# Mutational analysis of an antibody Fv designed against an archaeal eL8-family protein

The target is the ribosomal protein eL8/eL30/eS12/Gadd45 domain-containing protein from Candidatus Woesearchaeota.

Target sequence: MKKAGAKGIKAEKIKEYLDQRRLVIGTDRTISSLKRGRLEAVFITTNTPERVIKDIRHYAGISNAKVVPLKIPNEEFGIVCKKQYPISVAGVVKA

Starting Fv, numbered sequentially along each chain: VH: QVQLQQSGAELVKPGASVKLSCKASGYTFTSYFLNWVRQRPEQGLEWIGWIYPKRGLTQYNEKFKGKATLTTDTSSSTAYMQLSRLTSEDSAVYFCARVDSTGVLLYWGQGTLVTVSA VL: DIVMTQSPATLSVTPGDRVSLSCRASQSIDDDLHWYQQKSHESPRLLIKYATELLSGIPSRFSGSGSGSDFTLSINSVEPEDVGVYYCQNDDSGPLTFGAGTKLELK

Predicted complex (target, then binder):
Amino acid sequence: MKKAGAKGIKAEKIKEYLDQRRLVIGTDRTISSLKRGRLEAVFITTNTPERVIKDIRHYAGISNAKVVPLKIPNEEFGIVCKKQYPISVAGVVKA
Amino acid sequence: QVQLQQSGAELVKPGASVKLSCKASGYTFTSYFLNWVRQRPEQGLEWIGWIYPKRGLTQYNEKFKGKATLTTDTSSSTAYMQLSRLTSEDSAVYFCARVDSTGVLLYWGQGTLVTVSA
Amino acid sequence: DIVMTQSPATLSVTPGDRVSLSCRASQSIDDDLHWYQQKSHESPRLLIKYATELLSGIPSRFSGSGSGSDFTLSINSVEPEDVGVYYCQNDDSGPLTFGAGTKLELK
């Protein structure tokens, strides 16, 4: 896993995680997976709601997962993830 | 109430192009992805691609790259699909369909029959 | 591309029958599976999204189950109006793909 948090992560890497079937999409599914210790990283977007960001950082801290802020809004992240809806949060399943 | 009104049937010769339209009403046209789906006799449903009018972005099924071109006119809330270099294999009913907020095809147009005949 | 395989191709039923329609994905698609009904000369109608979520306005005799690669649409008491073709559709990744359909007809 590249640790490119503050500089962002390239869309190519996100698509690679999709192809590997390692991407968990959506706030509820990501938080559930975080609580179970299944994730190594969590992506948030420029417009992820603050209350969601707080929950993500809390559970990621407990499970020692990295929180990676993306430089794109949830609308664009949805397109990168090949979904036809906005995605505010996604997680990367441990290898 | 969401409606997708598609253009009328087309009868065309091989090698020609046709431009199908899908006029949307009852929602904010730019806020939802719009998909196109082909139904050939006895071959079921095939996804052609989507267009996101807010960003002018498209994604195509690889099978239809070079065959289909998706565009929109946001001022008229109308989506278009141009099909080029038509052959008899392109004879089908073509649907436009809008996703719901979870990305699932919920609202469908009535379909446009395209018949390619020499 | 993910291939969606539906069986049987045709199902002949009597009103009141309990029926199950099978859809199998060529690889795991989690719950990214949707079911449509298409009646003669009509557009497809969404019945169930994400494998199990019955759409508002769809009769409760319809239900969906499964996850991963094996999915089932059930009708617990078939009515004559249910005649038509049922399609499953993958929405996981790559191109959206549909099964070939199961035709439900009356005996």

Every structure and binding outcome described here is a computational prediction, not a measurement.

## Variant 1

With heavy-chain Asn35Ser + Arg55Leu + Gly103Asp, the predicted association with the target deteriorates sharply from that of the starting design, which is retained. In the starting design, heavy-chain Asn35 hydrogen-bonds to target Gln84, Arg55 forms a salt bridge with target Glu76, and Gly103 lies just within reach of target Gln84 and Tyr85. The variant cannot be placed reliably on the target. Shortening one side chain and adding a charge near Gln84 may be responsible, but no mutation is tested alone.

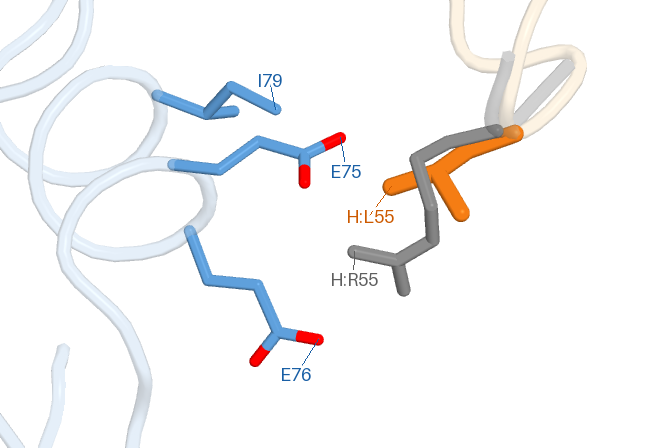
Heavy-chain Arg55Leu, overlaid on the earlier pose near target Glu75, Glu76 and Ile79, with the old side chain gray, the new one orange and target residues blue. Dashes in these pictures mark polar contacts in a single prediction; the description keeps to bonds found in a majority of the models.

## Variant 2

The variant carrying heavy-chain Asn35Arg and light-chain Asp92Glu + Gly94Leu + Leu96Asn is expected to bind far less tightly than the starting design. No dependable binding mode emerges. Heavy-chain Asn35 and, marginally, light-chain Leu96 originally meet target Gln84, while light-chain Asp92 pairs with target Arg21 and light-chain Gly94 has no steady partner. A long, charged arginine plausibly fits poorly where a compact amide forms a hydrogen bond.

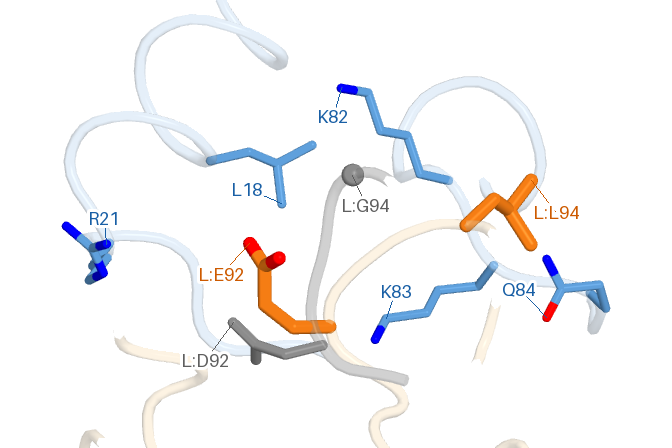
Light-chain Asp92Glu + Gly94Leu, with target Leu18, Arg21, Lys82, Lys83 and Gln84.

## Variant 3

Against the starting design, heavy-chain Phe33Leu with light-chain Asp31Thr + Tyr50Phe + Asp92Glu is predicted to be far worse. The new contacts are unknown because the pose is uncertain. Heavy-chain Phe33 originally rests against both target Ile79 and Gln84, and leucine may not reproduce that broad, flat surface. The light-chain mutations could also contribute, as they affect the salt bridge to target Arg21 and glancing contacts with target Arg29 and Tyr85.

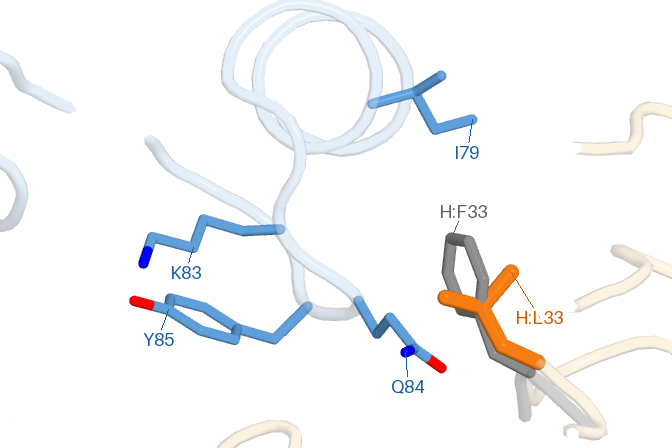
Heavy-chain Phe33Leu, overlaid on the earlier pose, with target Ile79, Lys83, Gln84 and Tyr85.

## Variant 4

With heavy-chain Ser101Ala and light-chain Asp30Gly, the modelled association seems to hold, and the starting design remains the best so far. Heavy-chain Ala101 grazes target Tyr85 just as serine does. Light-chain Gly30 gives up the salt bridge to target Arg21 at no evident net cost, suggesting that this charge pair is dispensable.

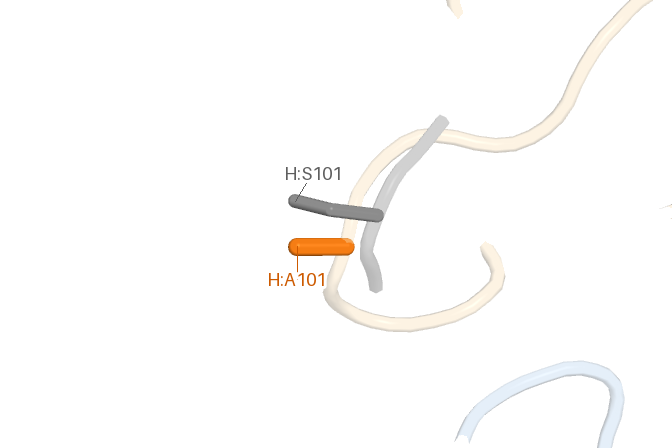
Heavy-chain Ser101Ala, with no target residue near enough to be drawn.

## Variant 5

The light-chain Asp30Glu + Asp31Tyr + Asp92Glu variant is expected to bind about as well as the starting design and is not carried forward. Glu30 loses the salt bridge to target Arg21 and, like Tyr31, only brushes target Arg29. Glu92 keeps its position's salt bridge to Arg21 and adds a backbone hydrogen bond to target Lys83. The loss and gain may offset each other, or both may be minor.

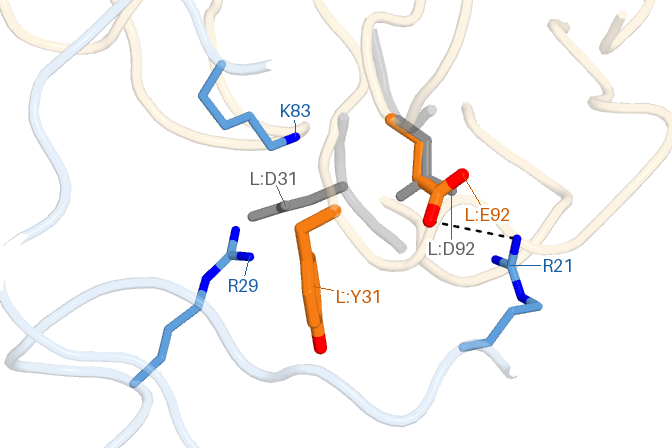
Light-chain Asp92Glu + Asp31Tyr, with target Arg21, Arg29 and Lys83.

## Variant 6

Relative to the starting design, heavy-chain Arg55Leu with light-chain Asp91Ser is predicted to bind better, and both mutations are carried forward. The contacts do not explain the gain. Heavy-chain Leu55 surrenders the salt bridge to target Glu76 and only skims Glu76 and Ile79, while light-chain Ser91 lacks the earlier backbone hydrogen bond to target Lys83. Packing against target Ile79 also shifts from heavy-chain Tyr52 and Leu57 to Trp50. Because Arg55Leu is tolerated here, the loss in variant 1 more likely involves Asn35Ser or Gly103Asp.

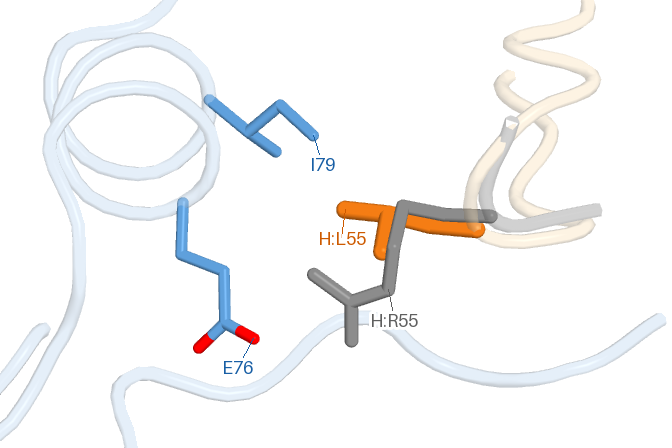
Heavy-chain Arg55Leu, with the old binder overlaid on the new pose beside target Glu76 and Ile79.

## Variant 7

With heavy-chain Leu106Ala and light-chain Asp30Glu + Asp92Tyr, the computed association is about unchanged, so variant 6 remains the best design so far. Light-chain position 30 switches its salt bridge from target Arg21 to Arg29. Light-chain Tyr92 retains a backbone hydrogen bond to target Lys83, and now also lies against Arg21 and hydrogen-bonds to it. Heavy-chain position 106 makes no consistent contact in either form. The added interactions bring no clear net benefit.

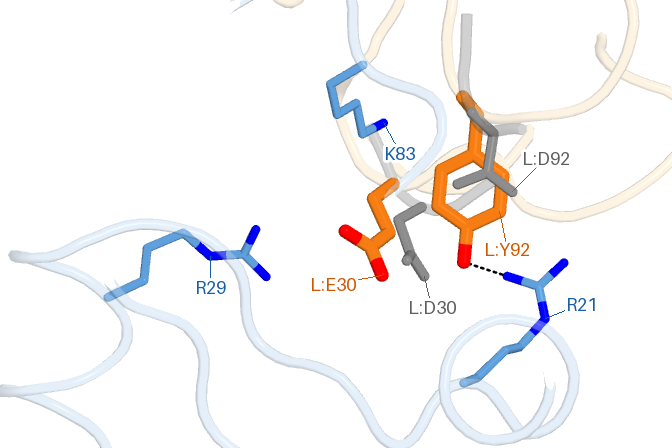
Light-chain Asp92Tyr + Asp30Glu, with target Arg21, Arg29 and Lys83.

## Variant 8

The heavy-chain Leu57Lys + Ser101Lys + Leu106Ala variant is expected to bind more tightly than the best design so far, and all three mutations are kept. The contacts offer no clear reason. Before and after, position 57 lightly touches target Ile79, position 101 lightly touches target Tyr85, and position 106 has no steady partner. Effects on loop shape or overall charge are possible, but none of the mutations can be credited individually.

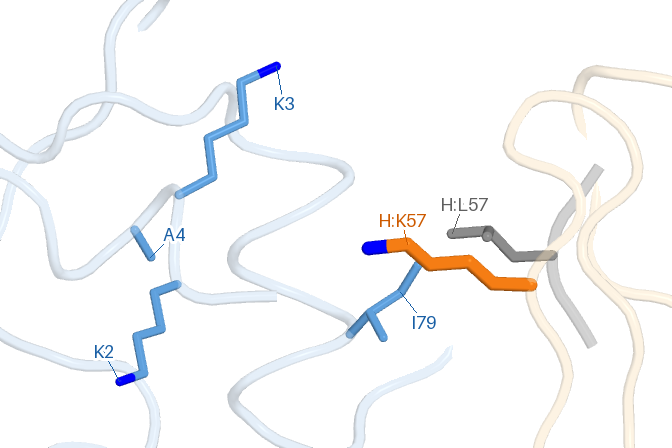
Heavy-chain Leu57Lys, with target Lys2, Lys3, Ala4 and Ile79.

## Variant 9

Compared with variant 8, heavy-chain Lys54Tyr + Leu55Arg with light-chain Ile29Ser + Asp31Tyr is predicted to be worse and is set aside. Target Glu75 loses its salt bridge and packing with heavy-chain Lys54, along with its hydrogen bond from heavy-chain Tyr52. On the light chain, Tyr31 forfeits a salt bridge to target Arg29, and Ser29 loses a faint contact with target Arg21. Heavy-chain Arg55 regains the salt bridge to target Glu76, which apparently does not compensate for the charge pairs removed.

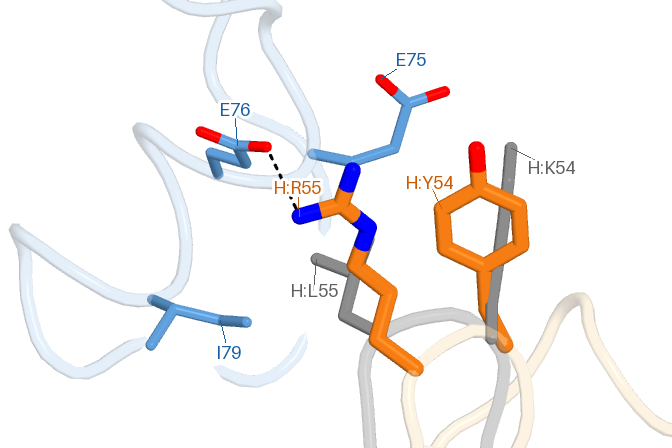
Heavy-chain Leu55Arg + Lys54Tyr, with target Glu75, Glu76 and Ile79.

## Variant 10

With heavy-chain Tyr52Phe and light-chain Asp30Glu + Asp92Tyr + Ser93Thr, the predicted association improves over variant 8, making this the best design so far. Heavy-chain Phe52, lacking the hydroxyl, packs against target Glu75 instead of hydrogen-bonding to it. Light-chain Tyr92 trades a salt bridge with target Arg21 for packing and a hydrogen bond, and its backbone bonds to target Lys83. Light-chain Thr93 only grazes target Leu18 and Lys82, whereas serine packs against Leu18, and light-chain Glu30 stays peripheral near target Arg29.

Tyrosine suits an arginine partner because it offers both a flat ring and a polar tip. However, Asp30Glu + Asp92Tyr brings no net gain in variant 7, so the improvement may depend on the other mutations or on the changed background.

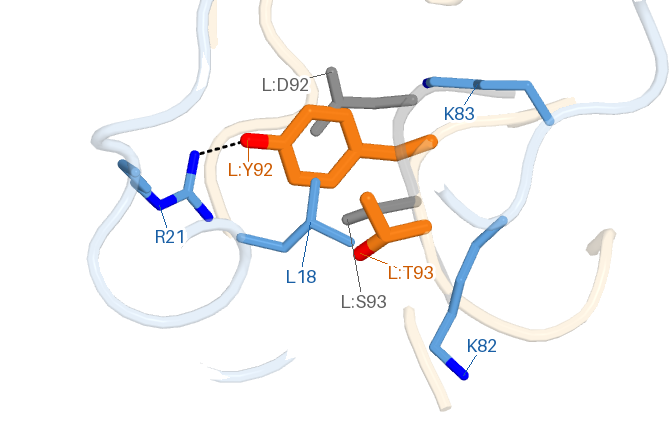
Light-chain Asp92Tyr + Ser93Thr, with target Leu18, Arg21, Lys82 and Lys83.

## Variant 11

The variant carrying heavy-chain Phe52Leu + Leu55Glu + Lys101Arg and light-chain Ser28Asn is expected to bind much less tightly than variant 10. It yields no trustworthy pose. In variant 10, heavy-chain Phe52 and Leu55 lie against target Glu75 and Glu76, heavy-chain Lys101 skims target Tyr85, and the backbone of light-chain Ser28 bonds to target Arg21. A glutamate facing this acidic stretch of helix could be repelled, and losing the ring at position 52 may add to the cost.

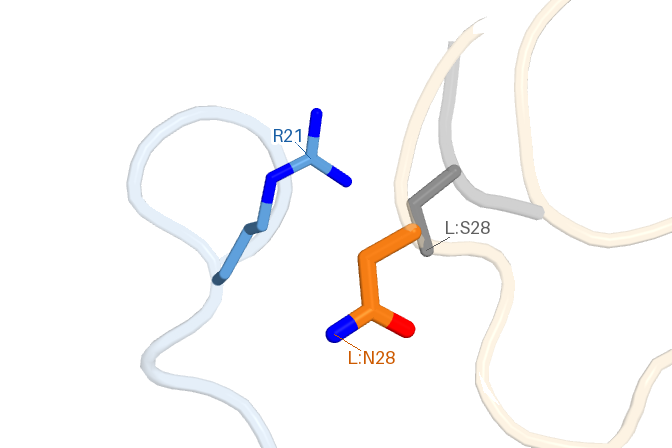
Light-chain Ser28Asn, with target Arg21.

## Variant 12

Against the best design so far, heavy-chain Phe33Ser + Lys101Asp with light-chain Tyr92Ser + Thr93Arg is predicted to be far worse. Its placement on the target is unresolved. Small serines replace two interface rings: heavy-chain Phe33, which covers target Ile79 and Gln84, and light-chain Tyr92, which engages target Arg21. Lost packing is a reasonable explanation, although light-chain Arg93 also brings a positive charge to a position near target Lys82.

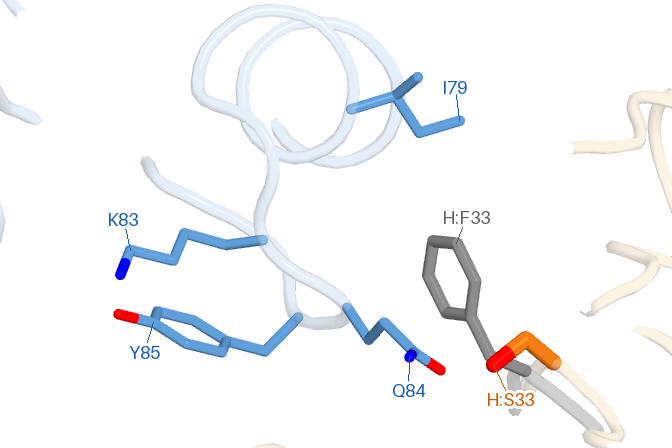
Heavy-chain Phe33Ser, overlaid on the earlier pose, with target Ile79, Lys83, Gln84 and Tyr85.

## Variant 13

With heavy-chain Phe33Tyr + Leu55Ile, the modelled association deteriorates greatly relative to variant 10. Tyr33 still meets target Gln84 and gains a hydrogen bond to the backbone of target Lys83, but no longer packs against target Ile79. Ile55 loses the packing against target Glu76 and only brushes Ile79. A new salt bridge between light-chain Glu30 and target Arg29 does not rescue the variant. Both mutations are conservative, which suggests that a close fit against this helix matters more than added polar contacts.

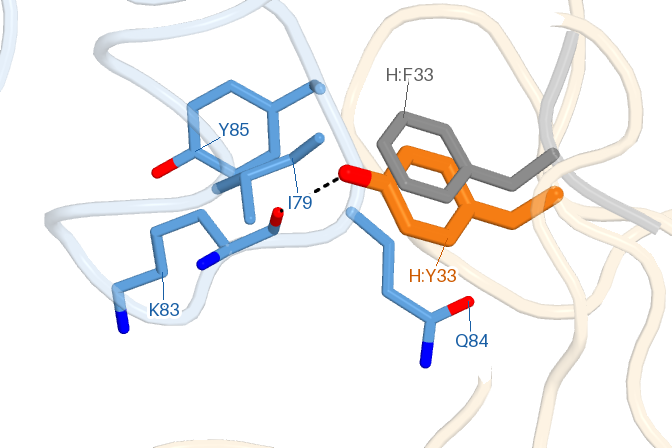
Heavy-chain Phe33Tyr, with target Ile79, Lys83, Gln84 and Tyr85.

## Variant 14

The heavy-chain Asn35Tyr + Lys101Phe variant is expected to bind far more weakly than the best design so far. No reliable complex is obtained. Lys101 has only a marginal contact with target Tyr85, whereas Asn35 hydrogen-bonds to target Gln84. Serine, arginine and tyrosine at position 35 all accompany large losses, consistent with a need for both the size and the amide of asparagine, though each comes with other mutations.

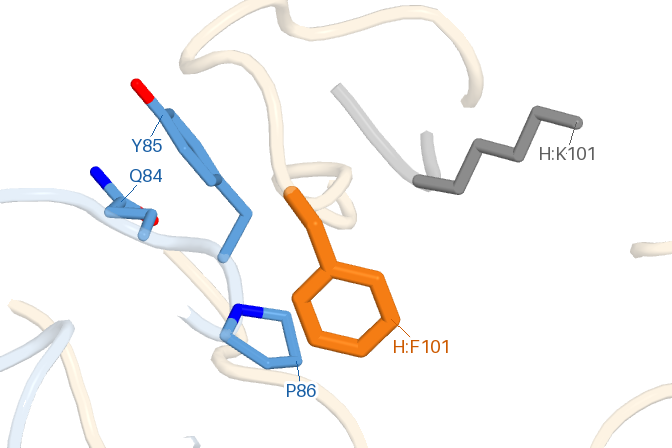
Heavy-chain Lys101Phe, overlaid on the earlier pose, with target Gln84, Tyr85 and Pro86.

## Variant 15

Heavy-chain Phe52Tyr with light-chain Glu30Gly + Pro95Val is predicted to be roughly equivalent to variant 10, which is retained. Heavy-chain Tyr52 keeps the packing against target Glu75 and restores the hydrogen bond, while heavy-chain Lys57 loses its packing against target Ile79. Light-chain Gly30 drops a faint contact with target Arg29, and light-chain position 95 has no steady contact either way. The hydroxyl at heavy-chain position 52 therefore appears optional.

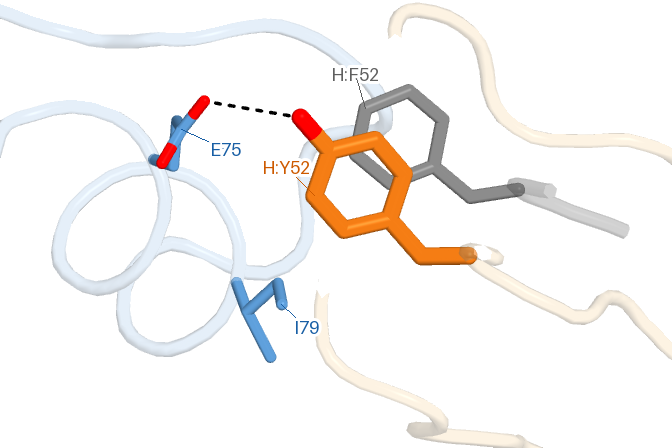
Heavy-chain Phe52Tyr, with target Glu75 and Ile79.

## Variant 16

With heavy-chain Leu55Ala + Gly103Val and light-chain Thr93Val + Leu96Met, the computed association falls far below that of the best design so far. The binding mode is again uncertain. Heavy-chain Ala55 lacks most of the side chain that meets target Glu76, and Val103 adds bulk where glycine borders target Gln84 and Tyr85. The two original light-chain residues touch the target only lightly. Together with variant 1, this hints that position 103 needs the small size or backbone freedom of glycine.

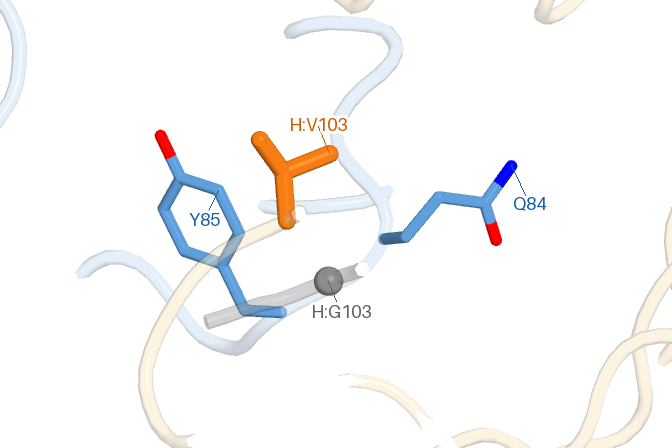
Heavy-chain Gly103Val, with target Gln84 and Tyr85.

## Final design and target preferences

Variant 10 is the best design overall and is predicted to bind far better than the starting design, with a confidently modelled interface. It carries heavy-chain Tyr52Phe + Arg55Leu + Leu57Lys + Ser101Lys + Leu106Ala and light-chain Asp30Glu + Asp91Ser + Asp92Tyr + Ser93Thr, accumulated through variants 6, 8 and 10.

Final sequence: VH: QVQLQQSGAELVKPGASVKLSCKASGYTFTSYFLNWVRQRPEQGLEWIGWIFPKLGKTQYNEKFKGKATLTTDTSSSTAYMQLSRLTSEDSAVYFCARVDKTGVLAYWGQGTLVTVSA VL: DIVMTQSPATLSVTPGDRVSLSCRASQSIEDDLHWYQQKSHESPRLLIKYATELLSGIPSRFSGSGSGSDFTLSINSVEPEDVGVYYCQNSYTGPLTFGAGTKLELK

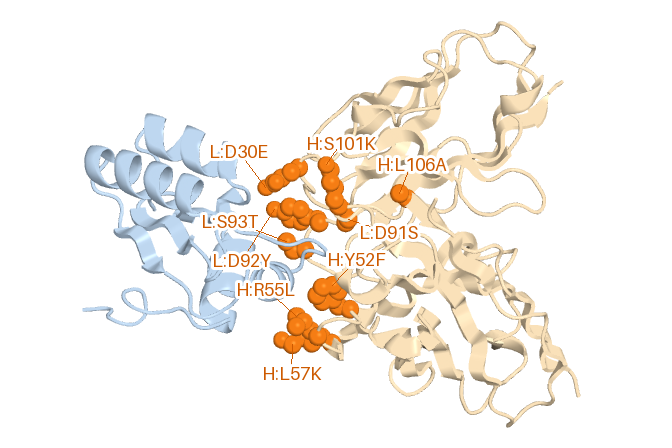
The whole final complex, with the target pale blue, the binder pale orange and side chains that differ from the start as orange spheres.

Because the mutations come in groups, the preferences at individual positions are inferences. Around target Ile79 and Gln84, the predictions favor keeping heavy-chain Phe33 for packing, Asn35 for its hydrogen bond and Gly103 for its small size. Heavy-chain Trp50 and Val99 also pack here, although neither is varied, and Lys57 lies against Ile79. Facing target Glu75 and Glu76, the favored heavy chain has an aromatic ring at position 52, a salt-bridging lysine at 54 and leucine at 55.

On the light chain, the favored design meets target Arg21 with Tyr92 and the backbone of Ser28. It holds target Lys83 through acidic Asp32 and a backbone hydrogen bond from Tyr92. Light-chain position 30 appears permissive, accepting aspartate, glutamate or glycine.

The predictions argue against replacing heavy-chain Phe33 or Asn35, enlarging Gly103, removing the charge of Lys54 or placing an acid at position 55. Overall, they favor preserving the close fit around target Glu75, Ile79 and Gln84 over simply adding salt bridges or hydrogen bonds.